# Tuning an antibody against an Agathobacter DUF4300 protein

An aspartate on a loop of the target, met by both antibody chains, marked this site on a DUF4300 family protein from Agathobacter. The sequence shown may be one domain of that protein. Nothing was measured: all structures and effects on binding were computed.

Target sequence: IRRKRALRMINILKKTFSDNWKKYGFQIDSNCISLISIAIYDPDSDAMFVGHTGVLIKYSDYYLFVEKIAFEQPYQATKVNNMDELLSILSLRPEYFGEEKEAGPFVYNNGDYVGTLELQG

Starting antibody Fv: VH: EVQLVESGGGLVRPGRSLRLSCTVSGFTLSRYGMSWVRQAPGKGLEWISFIRREYYGYTKEYAASVKGRFTISRDDSKNIAYLQMNSLKTEDTAVYYCTRVYRIPSDLSIRYRMNVWGQGTTVTVSS VL: DIQMTQSPSSLSASVGDRVTITCRTSQDIGNRLAWYQQKPGKAPKLLIFDASILKTGVPSRFSGSGSGTVFTLTISSLQPEDFAAYYCQQSYKVPWTFGQGTRLEIK

In silico complex, binder last:
């Protein structure tokens, strides 16, 4: 009961991120540049927060994902062929994941939901 | 049901050694940091050590009062964290709590919190 | 090291009272302040993190505020179960440090 209730709340929070992006959000007037946001669930407050961002640069045949993986690390750029490949790379980062029954993390391209990361073991 | 259970406390003479264990259940230890906090009789709380998870290189931090004498460690495969206490002094007499440390995954700021505590184990150092 | 000074050190109050406990830090710590409650013979329990965020399950009569060097914990209407010790703690810089504690007693 509590797990099903929490899952429903998390789905509502997913939609709220997209709505807030549109309401307060940035206008990125470019077919080539967008902002990737990773929304992470905080079980201690039952709330979502943006835990990671990166810049996605679209080329004709691939993307370049520019990010700073951790506070103490330099910027890096990763070539990915499509959005699913980006999600796969992000899914290898255990720090985005909490308990196995928690939702998320949710990935947004600007304000648009792209997918939910599943921890790859 | 998330649990942290400390063990290994007892009465020990000054100058001797003792090893505390913190056995965890109900969560995956490798996803969290771990910390030790102590409380001398009738006194407040004192943080003494912190060990980060594997992703952050298992790096360790110590309070000055224990640095060089105490060693924090962990065995993620066994879901156990440890505190090795060498060269014990009477002022080390306290209840020792292990804590689970959650680090929010943010590249914009570093934030930690001790969101789960064990029930404590008592260490008494006296002659 | 960042010193944490709580005031008052002890406080007597009645059920229904509004109580404020202050934590002052020797350096600017942004919002990296937590409040813990500890009942006699028990482990501390996290109440508030990031200065003002209530942990799930904590009653709404508890609130936290402040940033930088001055922080407050407020209990808007004391209940019998709120008589305990309270500690602030900073997690901005190692070594993490606690305030000396505030004992809240029944009047």
């Amino acid at each position: 009961i509590r797990r099903k209730r929490a899952l429903r709340m998390i789905n509502i929070l997913k939609k709220t991120f997209s709505d807030n992006w549109k309401k307060y959000g940035f206008q990125i007037d470019s077919n080539c540049i967008s902002l990737i946001s990773i929304a992470i669930y905080d079980p201690d407050s039952d709330a979502m927060f943006v835990g990671h961002t990166g810049v996605l640069i679209k080329y004709s045949d691939y993307y370049l994902f520019v990010e700073k993986i951790a506070f103490e690390q330099p910027y890096q750029a990763t070539k990915v062929n499509n959005m699913d490949e980006l999600l796969s790379i992000l899914s290898l980062r255990p720090e985005y994941f909490g308990e196995e029954k928690e939702a998320g993390p949710f990935v947004y391209n600007n304000g648009d939901y792209v997918g939910t990361l599943e921890l790859q073991g | 049901e998330v649990q942290l259970v400390e063990s290994g406390g007892g009465l020990v003479r000054p100058g001797r050694s003792l090893r505390l264990s913190c056995t965890v259940s109900g969560f995956t230890l490798s996803r969290y940091g771990m910390s030790w906090v102590r409380q001398a009789p009738g006194k407040g709380l004192e943080w003494i050590s912190f060990i980060r998870r594997e992703y952050y290189g298992y790096t360790k931090e110590y309070a000055a009062s224990v640095k060089g004498r105490f060693t924090i460690s962990r065995d993620d495969s066994k879901n156990i964290a440890y505190l090795q206490m060498n060269s014990l002094k009477t002022e080390d007499t306290a209840v020792y709590y292990c804590t689970r440390v959650y680090r929010i995954p943010s590249d914009l700021s570093i934030r930690y919190r001790m969101n789960v505590w064990g029930q404590g184990t008592t260490v008494t150092v006296s002659s | 090291d960042i010193q944490m000074t709580q005031s008052p050190s002890s406080l007597s109050a009645s059920v229904g009272d509004r109580v404020t406990i202050t934590c002052r830090t020797s350096q600017d710590i942004g919002n990296r302040l937590a409040w813990y409650q500890q009942k006699p013979g028990k482990a501390p329990k996290l109440l508030i993190f990031d200065a003002s965020i209530l942990k799930t399950g904590v009653p709404s009569r508890f609130s936290g505020s402040g940033s930088g060097t001055v922080f407050t914990l407020t209990i808007s209407s004391l209940q019998p179960e709120d008589f305990a010790a309270y500690y602030c703690q900073q997690s901005y810089k190692v070594p993490w440090t606690f305030g000396q504690g505030t004992r809240l007693e029944i009047k």

Binder residues are labelled HC (heavy chain) or LC (light chain), and unlabelled residues belong to the target. Numbering is sequential along each chain.

At the start, that aspartate, Asp44, formed salt bridges with HC Arg113 and LC Lys55. CDR-H3 lay against Ile40, Phe49, Gly51, His52, Phe71 and Tyr96, while CDR-H1 reached Glu99 and CDR-H2 reached Glu95. Each design was built on and compared with the best so far, called the reference.

## 1. Branching in CDR-H3

When HC Leu108→Ile was modelled, the complex was essentially unaffected. The leucine had no steady target contact, and its isomer only grazed Phe71. The starting antibody remained the reference.

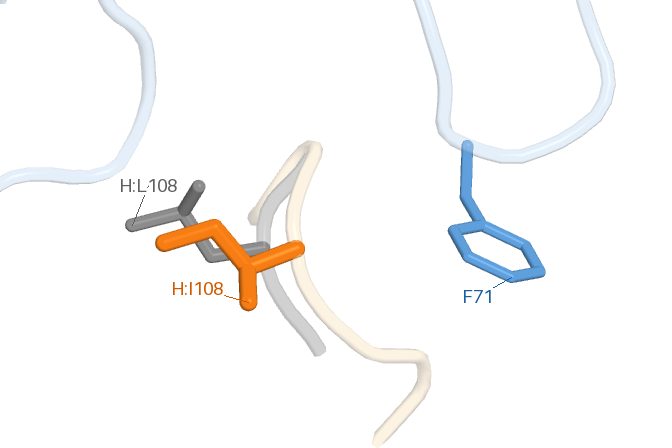
HC Leu108→Ile is shown near Phe71, with the old side chain gray, the new one orange and target residues blue. Here and below, any dashes link polar atoms that lie close in one sampled model; only those that persist from model to model count as bonds in the text.

## 2. Aromatics on both chains

Following HC Tyr55→Leu/Tyr56→Trp/Ser106→Asn and LC Phe49→Ile, predicted binding matched the reference, which stayed. HC Leu55 still rested on Glu95 but lacked the hydroxyl that had hydrogen-bonded to it. HC Trp56 made no steady contact, and HC Asn106 skimmed Gly51 as the serine had. In the framework, LC Ile49 kept Asp44 but lost Ser45, and the LC Lys55 salt bridge disappeared. The contacts did not explain why these losses were tolerated.

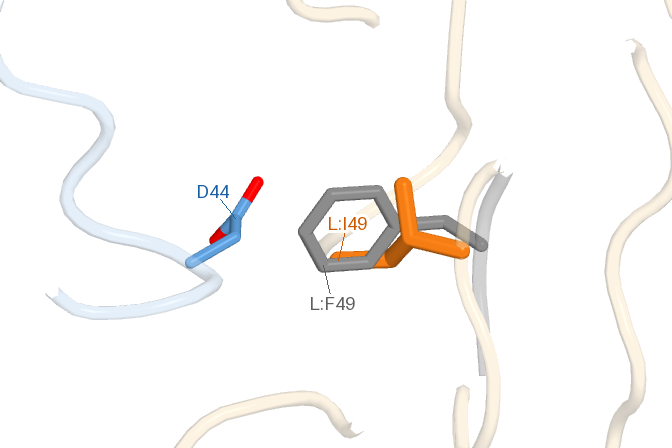
LC Phe49→Ile is shown beside Asp44, with the old binder laid onto the new pose.

## 3. Smaller side chains in CDR-H3

With HC Pro105→Ala/Asp107→Ser/Ile110→Gly and LC Val94→Thr, the antibody was predicted to bind about equally well. HC Ala105 retained Tyr96 but lost Ile40 and Phe49. HC Ser107 kept the hydrogen bond to His52, though not the backbone bond to Gly51, and HC Gly110 lost Phe71. LC position 94 stayed out of contact. New packing of HC Arg53 on Pro94 may have compensated. Nothing was carried forward.

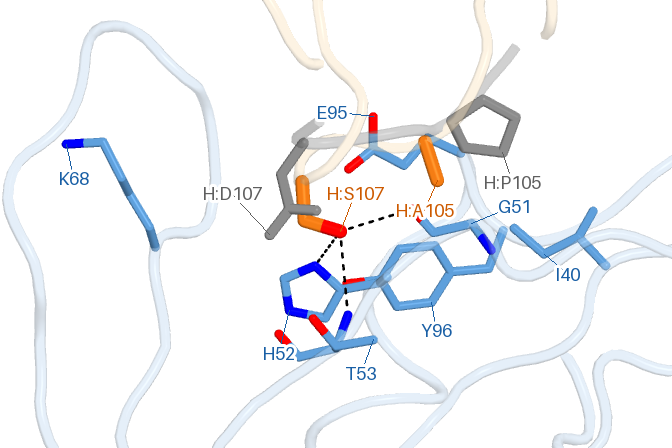
HC Pro105→Ala/Asp107→Ser is shown with Ile40, Gly51, His52 and Tyr96.

## 4. Two hydrophobic replacements

For HC Asp107→Leu and LC Phe49→Trp, predicted binding worsened, and the pair was dropped. The model could not place the antibody reliably, so new contacts were unknown. Leucine has no side-chain group to hydrogen-bond with His52, and tryptophan may have crowded Asp44 and Ser45. Either could have contributed.

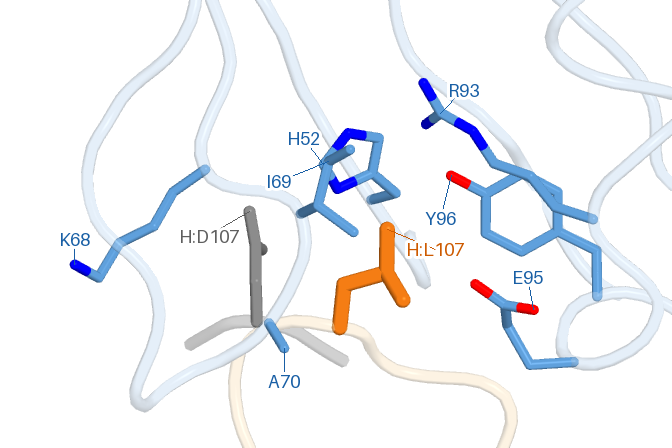
HC Asp107→Leu is shown with nearby His52, Lys68 and Tyr96.

## 5. CDR-H1 and the light-chain framework

When HC Gly26→Ala and LC Phe49→Trp were modelled, the complex was destabilized and its pose uncertain. HC Gly26 had only brushed Glu99. Sharing the tryptophan with design 4 made its bulk the likelier suspect, although it was never tried alone. The reference stood.

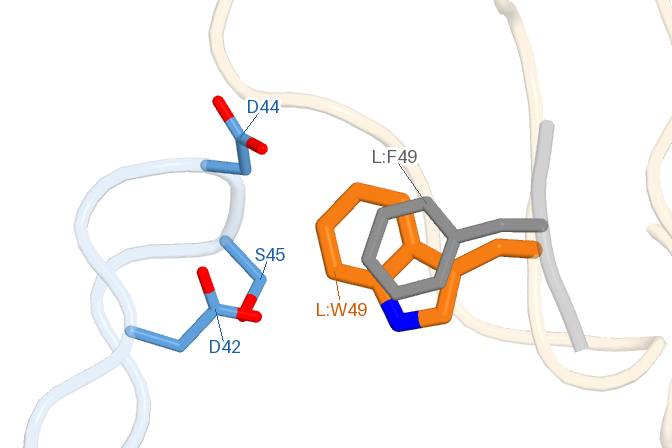
LC Phe49→Trp is shown beside Asp42, Asp44 and Ser45.

## 6. Lysine in CDR-H1

Following HC Tyr32→Lys, the target was predicted to be bound about as well as by the reference. A hydrogen bond to Glu99 gave way to packing against it. No salt bridge appeared despite the opposite charges, and the tyrosine was retained.

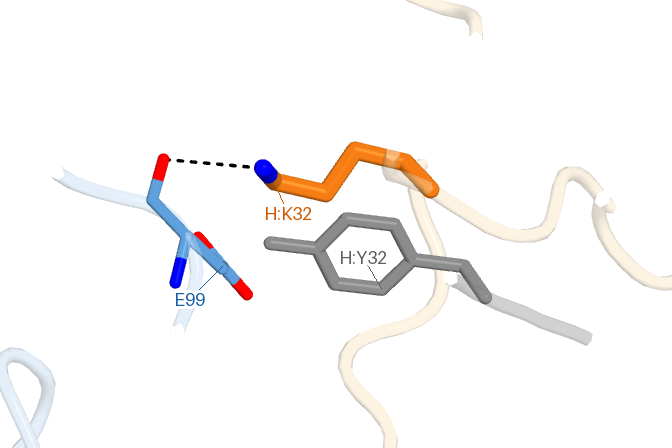
HC Tyr32→Lys is shown beside Glu99.

## 7. Histidine in CDR-H1

With HC Thr28→His, the antibody was expected to bind equally well. The threonine had grazed Glu99, whereas histidine hydrogen-bonded to Glu100. A bond at the edge of a site competes with water, which may explain the lack of gain. The replacement was not kept.

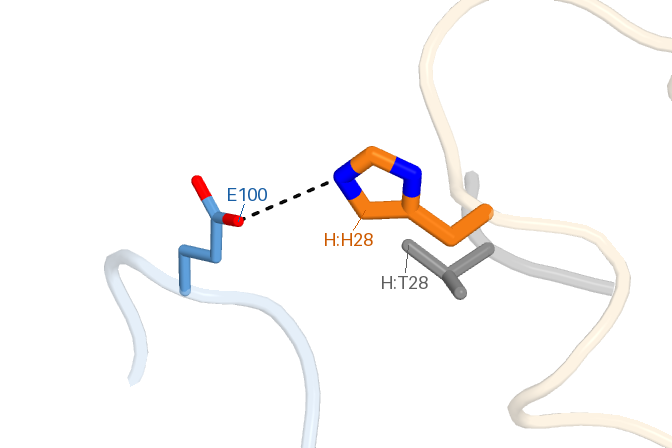
HC Thr28→His is shown beside Glu100.

## 8. Two positions in CDR-H3

For HC Val101→Ile/Asp107→Gln, predicted binding improved. Neither residue at HC position 101 had steady target contact. HC Gln107 preserved the aspartate's bonds to Gly51 and His52, packed on Lys68, and hydrogen-bonded to the backbones of Thr53 and Lys68. Glutamine is longer and can donate as well as accept hydrogen bonds, making it the probable contributor, though this pair did not isolate it. This design became the reference.

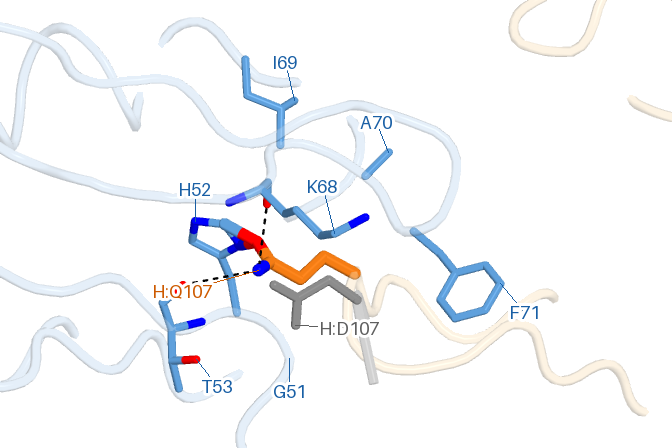
HC Asp107→Gln is shown with Gly51, His52, Thr53 and Lys68.

## 9. Facing the acidic loop

When HC Tyr102→Gln/Asn115→Arg was modelled, the complex was strongly destabilized, and the design was discarded. HC Gln102 lost the tyrosine's packing on Pro43. HC Arg115 exchanged a hydrogen bond to Asp44 for a salt bridge, but HC Arg113 stopped packing there. HC Pro105 also left Phe49, and HC Thr28 lost a backbone bond to Glu99. Another cation may have crowded an aspartate already well partnered, or the missing nonpolar cover on Pro43 may have mattered more.

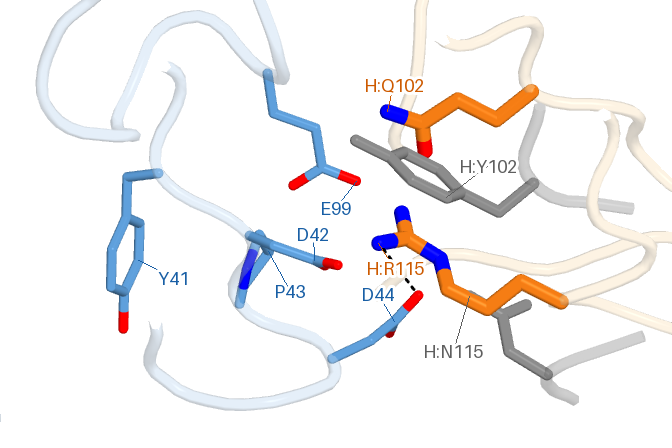
HC Tyr102→Gln/Asn115→Arg is shown with Asp42, Pro43 and Asp44.

## 10. Redistributing heavy-chain aromatics

Following HC Phe27→Gly/Tyr32→Phe/Tyr102→Ala/Asn115→Tyr, the target was predicted to be bound far worse than by the reference, which stayed. No dependable pose emerged. The CDR-H1 residues had only skimmed Glu99, but HC Tyr102 had covered Pro43 and HC Asn115 had bonded to Asp44. As in design 9, the last two changed together, so their effects could not be separated.

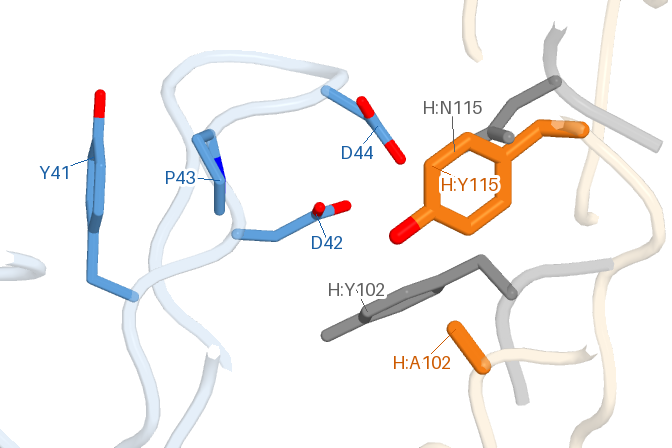
HC Tyr102→Ala/Asn115→Tyr is shown with Asp42, Pro43 and Asp44.

## 11. CDR-H3 and CDR-L2

With HC Tyr102→Leu/Ser106→Phe/Leu108→Ile and LC Lys55→Arg, the antibody was predicted to bind better, and all were carried forward. HC Leu102 still covered Pro43, and LC Arg55 preserved the Asp44 salt bridge. HC Phe106 packed on Phe49, which serine had only brushed and HC Pro105 now released. HC Ile108 settled against Lys68, Ala70 and Phe71, forming a backbone bond with Phe71. HC Gln107 traded His52 for the Val50 backbone.

Added nonpolar packing plausibly helped. The isoleucine had been neutral in design 1, so any benefit from it probably depended on its new neighbours.

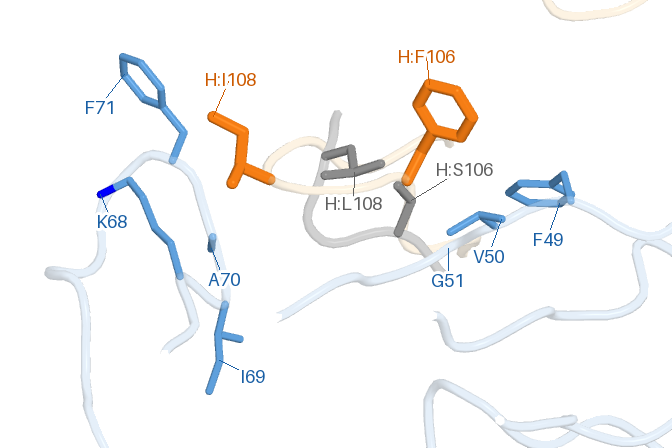
HC Ser106→Phe/Leu108→Ile is shown with Phe49, Lys68, Ala70 and Phe71.

## 12. Phenylalanine out and in

For HC Phe106→Thr and LC Leu54→Phe, predicted binding worsened, leaving design 11 as the reference. LC position 54 remained marginal to Asp44 and Ser45. HC Thr106 scarcely reached Phe49, HC Gln107 lost its bonds to Val50 and Gly51, and HC Pro105 left Tyr96. Fresh polar contacts with Glu95 and His52 apparently did not compensate, suggesting that the HC Phe106 ring helped seat the loop.

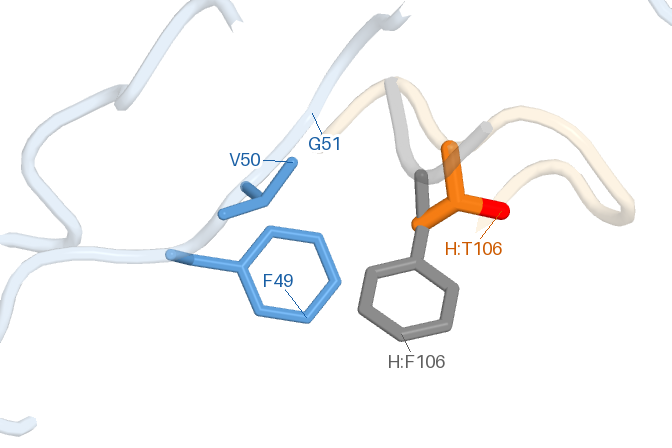
HC Phe106→Thr is shown with Phe49, Val50 and Gly51.

## 13. Across the interface

When HC Thr28→His/Tyr55→Trp/Phe106→Ser and LC Phe49→Arg were modelled, the complex was greatly destabilized and could not be positioned reliably. The histidine had been neutral in design 7. The other replacements altered residues that had contacted Pro94 and Glu95, Phe49, and the Asp44 loop, respectively. No single cause could be assigned, and none was kept.

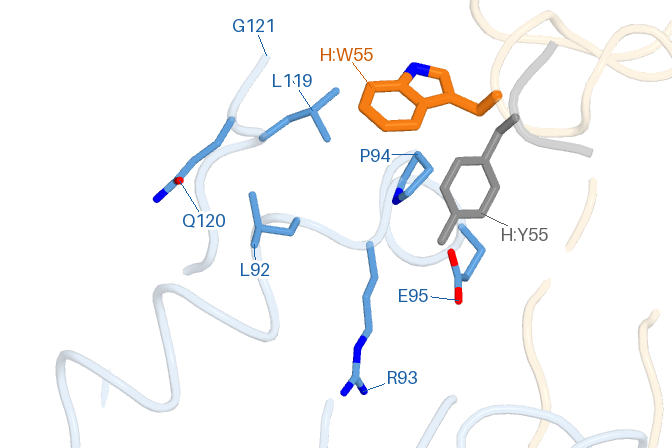
HC Tyr55→Trp is shown with Arg93, Pro94 and Glu95.

## 14. Serine in CDR-H3

Following HC Gln107→Ser, the target was predicted to be bound worse than by the reference. Bonds to Val50, Gly51 and Thr53 gave way to bonds with His52 and the Phe71 backbone. HC Phe106 slid from Phe49 onto Val50 and Gly51, while HC Ile108 lost Lys68 and Ala70. This lone replacement suggested that glutamine's reach also positioned its neighbours. Serine had been tolerated in design 3, but there it replaced aspartate, before that packing existed. Glutamine stayed.

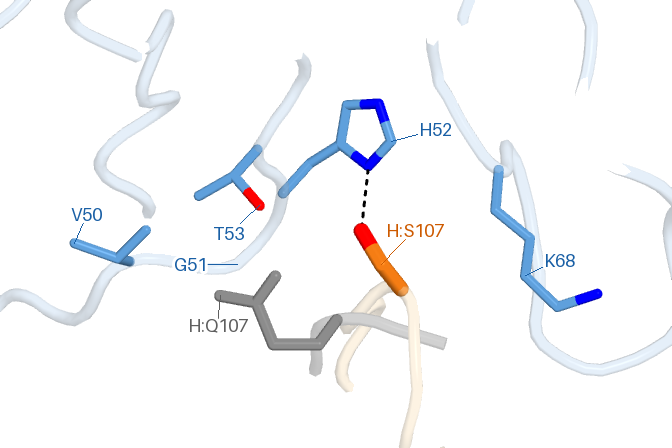
HC Gln107→Ser is shown with Val50, Gly51, His52 and Thr53.

## 15. Shorter side chains on both chains

With HC Pro105→Ala/Gln107→Ser and LC Arg55→Lys/Lys93→Ser, the antibody was expected to bind worse, and the reference held. HC Ala105 lost Ile40, Glu95 and Tyr96, HC Ser107 bonded only to His52, and HC Ile108 left Ala70 and Phe71. LC Lys55 kept the salt bridge, and LC position 93 made no steady contact. Given design 14, HC Ser107 could have accounted for the decline.

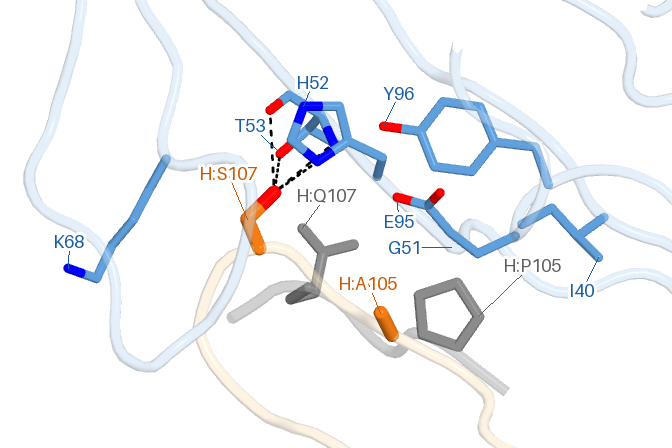
HC Pro105→Ala/Gln107→Ser is shown with Ile40, His52, Thr53 and Tyr96.

## 16. An isomer in CDR-H3

For HC Ile104→Leu, predicted binding improved, giving a new reference. Leucine kept the packing on Phe49 and also reached Asp42. HC Arg111 now rested on Phe49 and HC Arg31 on Glu99, although LC Thr56 stopped packing on Asp44. Branching farther from the backbone probably fitted this surface better.

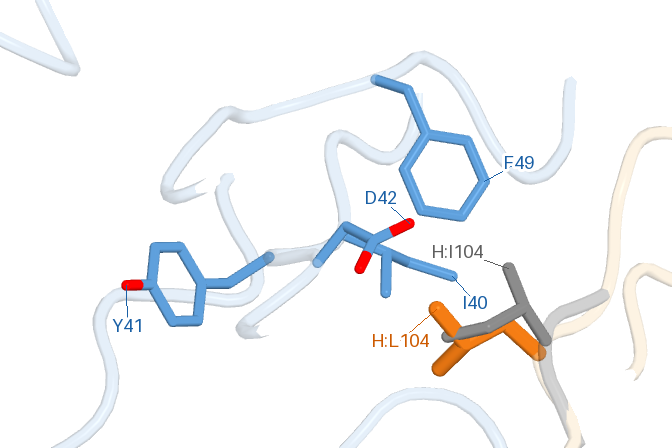
HC Ile104→Leu is shown with Ile40, Asp42 and Phe49.

## 17. Four CDRs at once

When HC Phe27→Leu/Tyr56→Pro/Ile108→Leu and LC Arg55→Gly were modelled, the complex was sharply destabilized, and the design was set aside. LC Gly55 could form no salt bridge with Asp44. HC Leu108 kept Lys68 and Phe71 but lost Ala70. HC Leu27 gained packing on Glu99, while HC Pro56 made no steady contact. Bonds from HC Tyr32 to Glu99 and from HC Gln107 to Val50 and Thr53 also vanished. The missing charge was a plausible factor, but design 2 had tolerated losing that bridge.

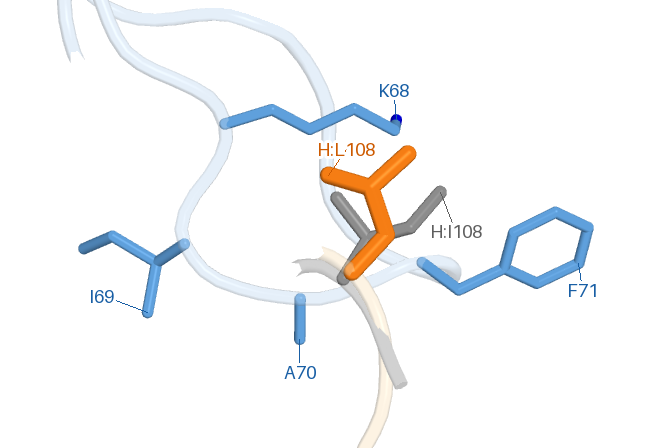
HC Ile108→Leu is shown with Lys68, Ala70 and Phe71.

## What the predictions favor

Design 16 was the best overall, with a confidently modelled interface and far better predicted binding than the start. It carried HC Val101→Ile/Tyr102→Leu/Ile104→Leu/Ser106→Phe/Asp107→Gln/Leu108→Ile and LC Lys55→Arg.

Final sequence: VH: EVQLVESGGGLVRPGRSLRLSCTVSGFTLSRYGMSWVRQAPGKGLEWISFIRREYYGYTKEYAASVKGRFTISRDDSKNIAYLQMNSLKTEDTAVYYCTRILRLPFQISIRYRMNVWGQGTTVTVSS VL: DIQMTQSPSSLSASVGDRVTITCRTSQDIGNRLAWYQQKPGKAPKLLIFDASILRTGVPSRFSGSGSGTVFTLTISSLQPEDFAAYYCQQSYKVPWTFGQGTRLEIK

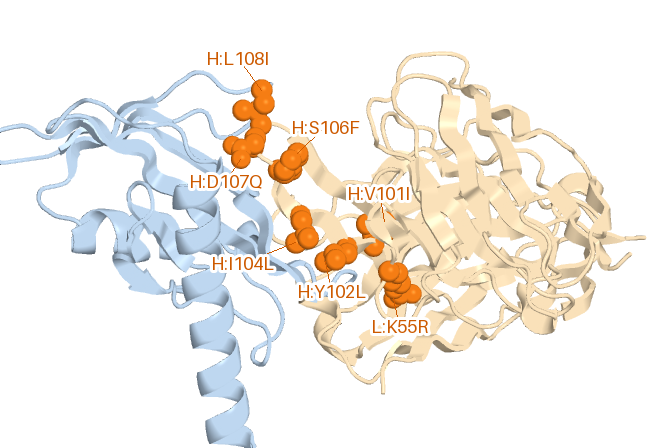
The whole final complex is shown with the target pale blue, the binder pale orange and side chains differing from the start as orange spheres.

The predictions favored a largely nonpolar CDR-H3 around a long polar anchor. HC Leu104 and Phe106 covered Phe49, HC Pro105 met Ile40 and Tyr96, and HC Ile108 lay on Ala70 and Phe71. Among them, HC Gln107 hydrogen-bonded along the strand from Val50 to Thr53. Only HC Leu104 and Gln107 had preferences supported by single replacements.

At the acidic loop, the favored arrangement set positive HC Arg113 and LC Arg55 against Asp44, with neutral HC Asn115 and LC Phe49 alongside and tyrosine or leucine at HC position 102 covering Pro43. Single polar replacements near Glu99 brought no predicted gain.

The models argued against shortening HC Gln107 to serine. More tentatively, since these came in combinations, they disfavored small residues in place of HC Phe106, glutamine or alanine at HC position 102, bulk at HC position 115, tryptophan or arginine at LC position 49, and glycine at LC position 55.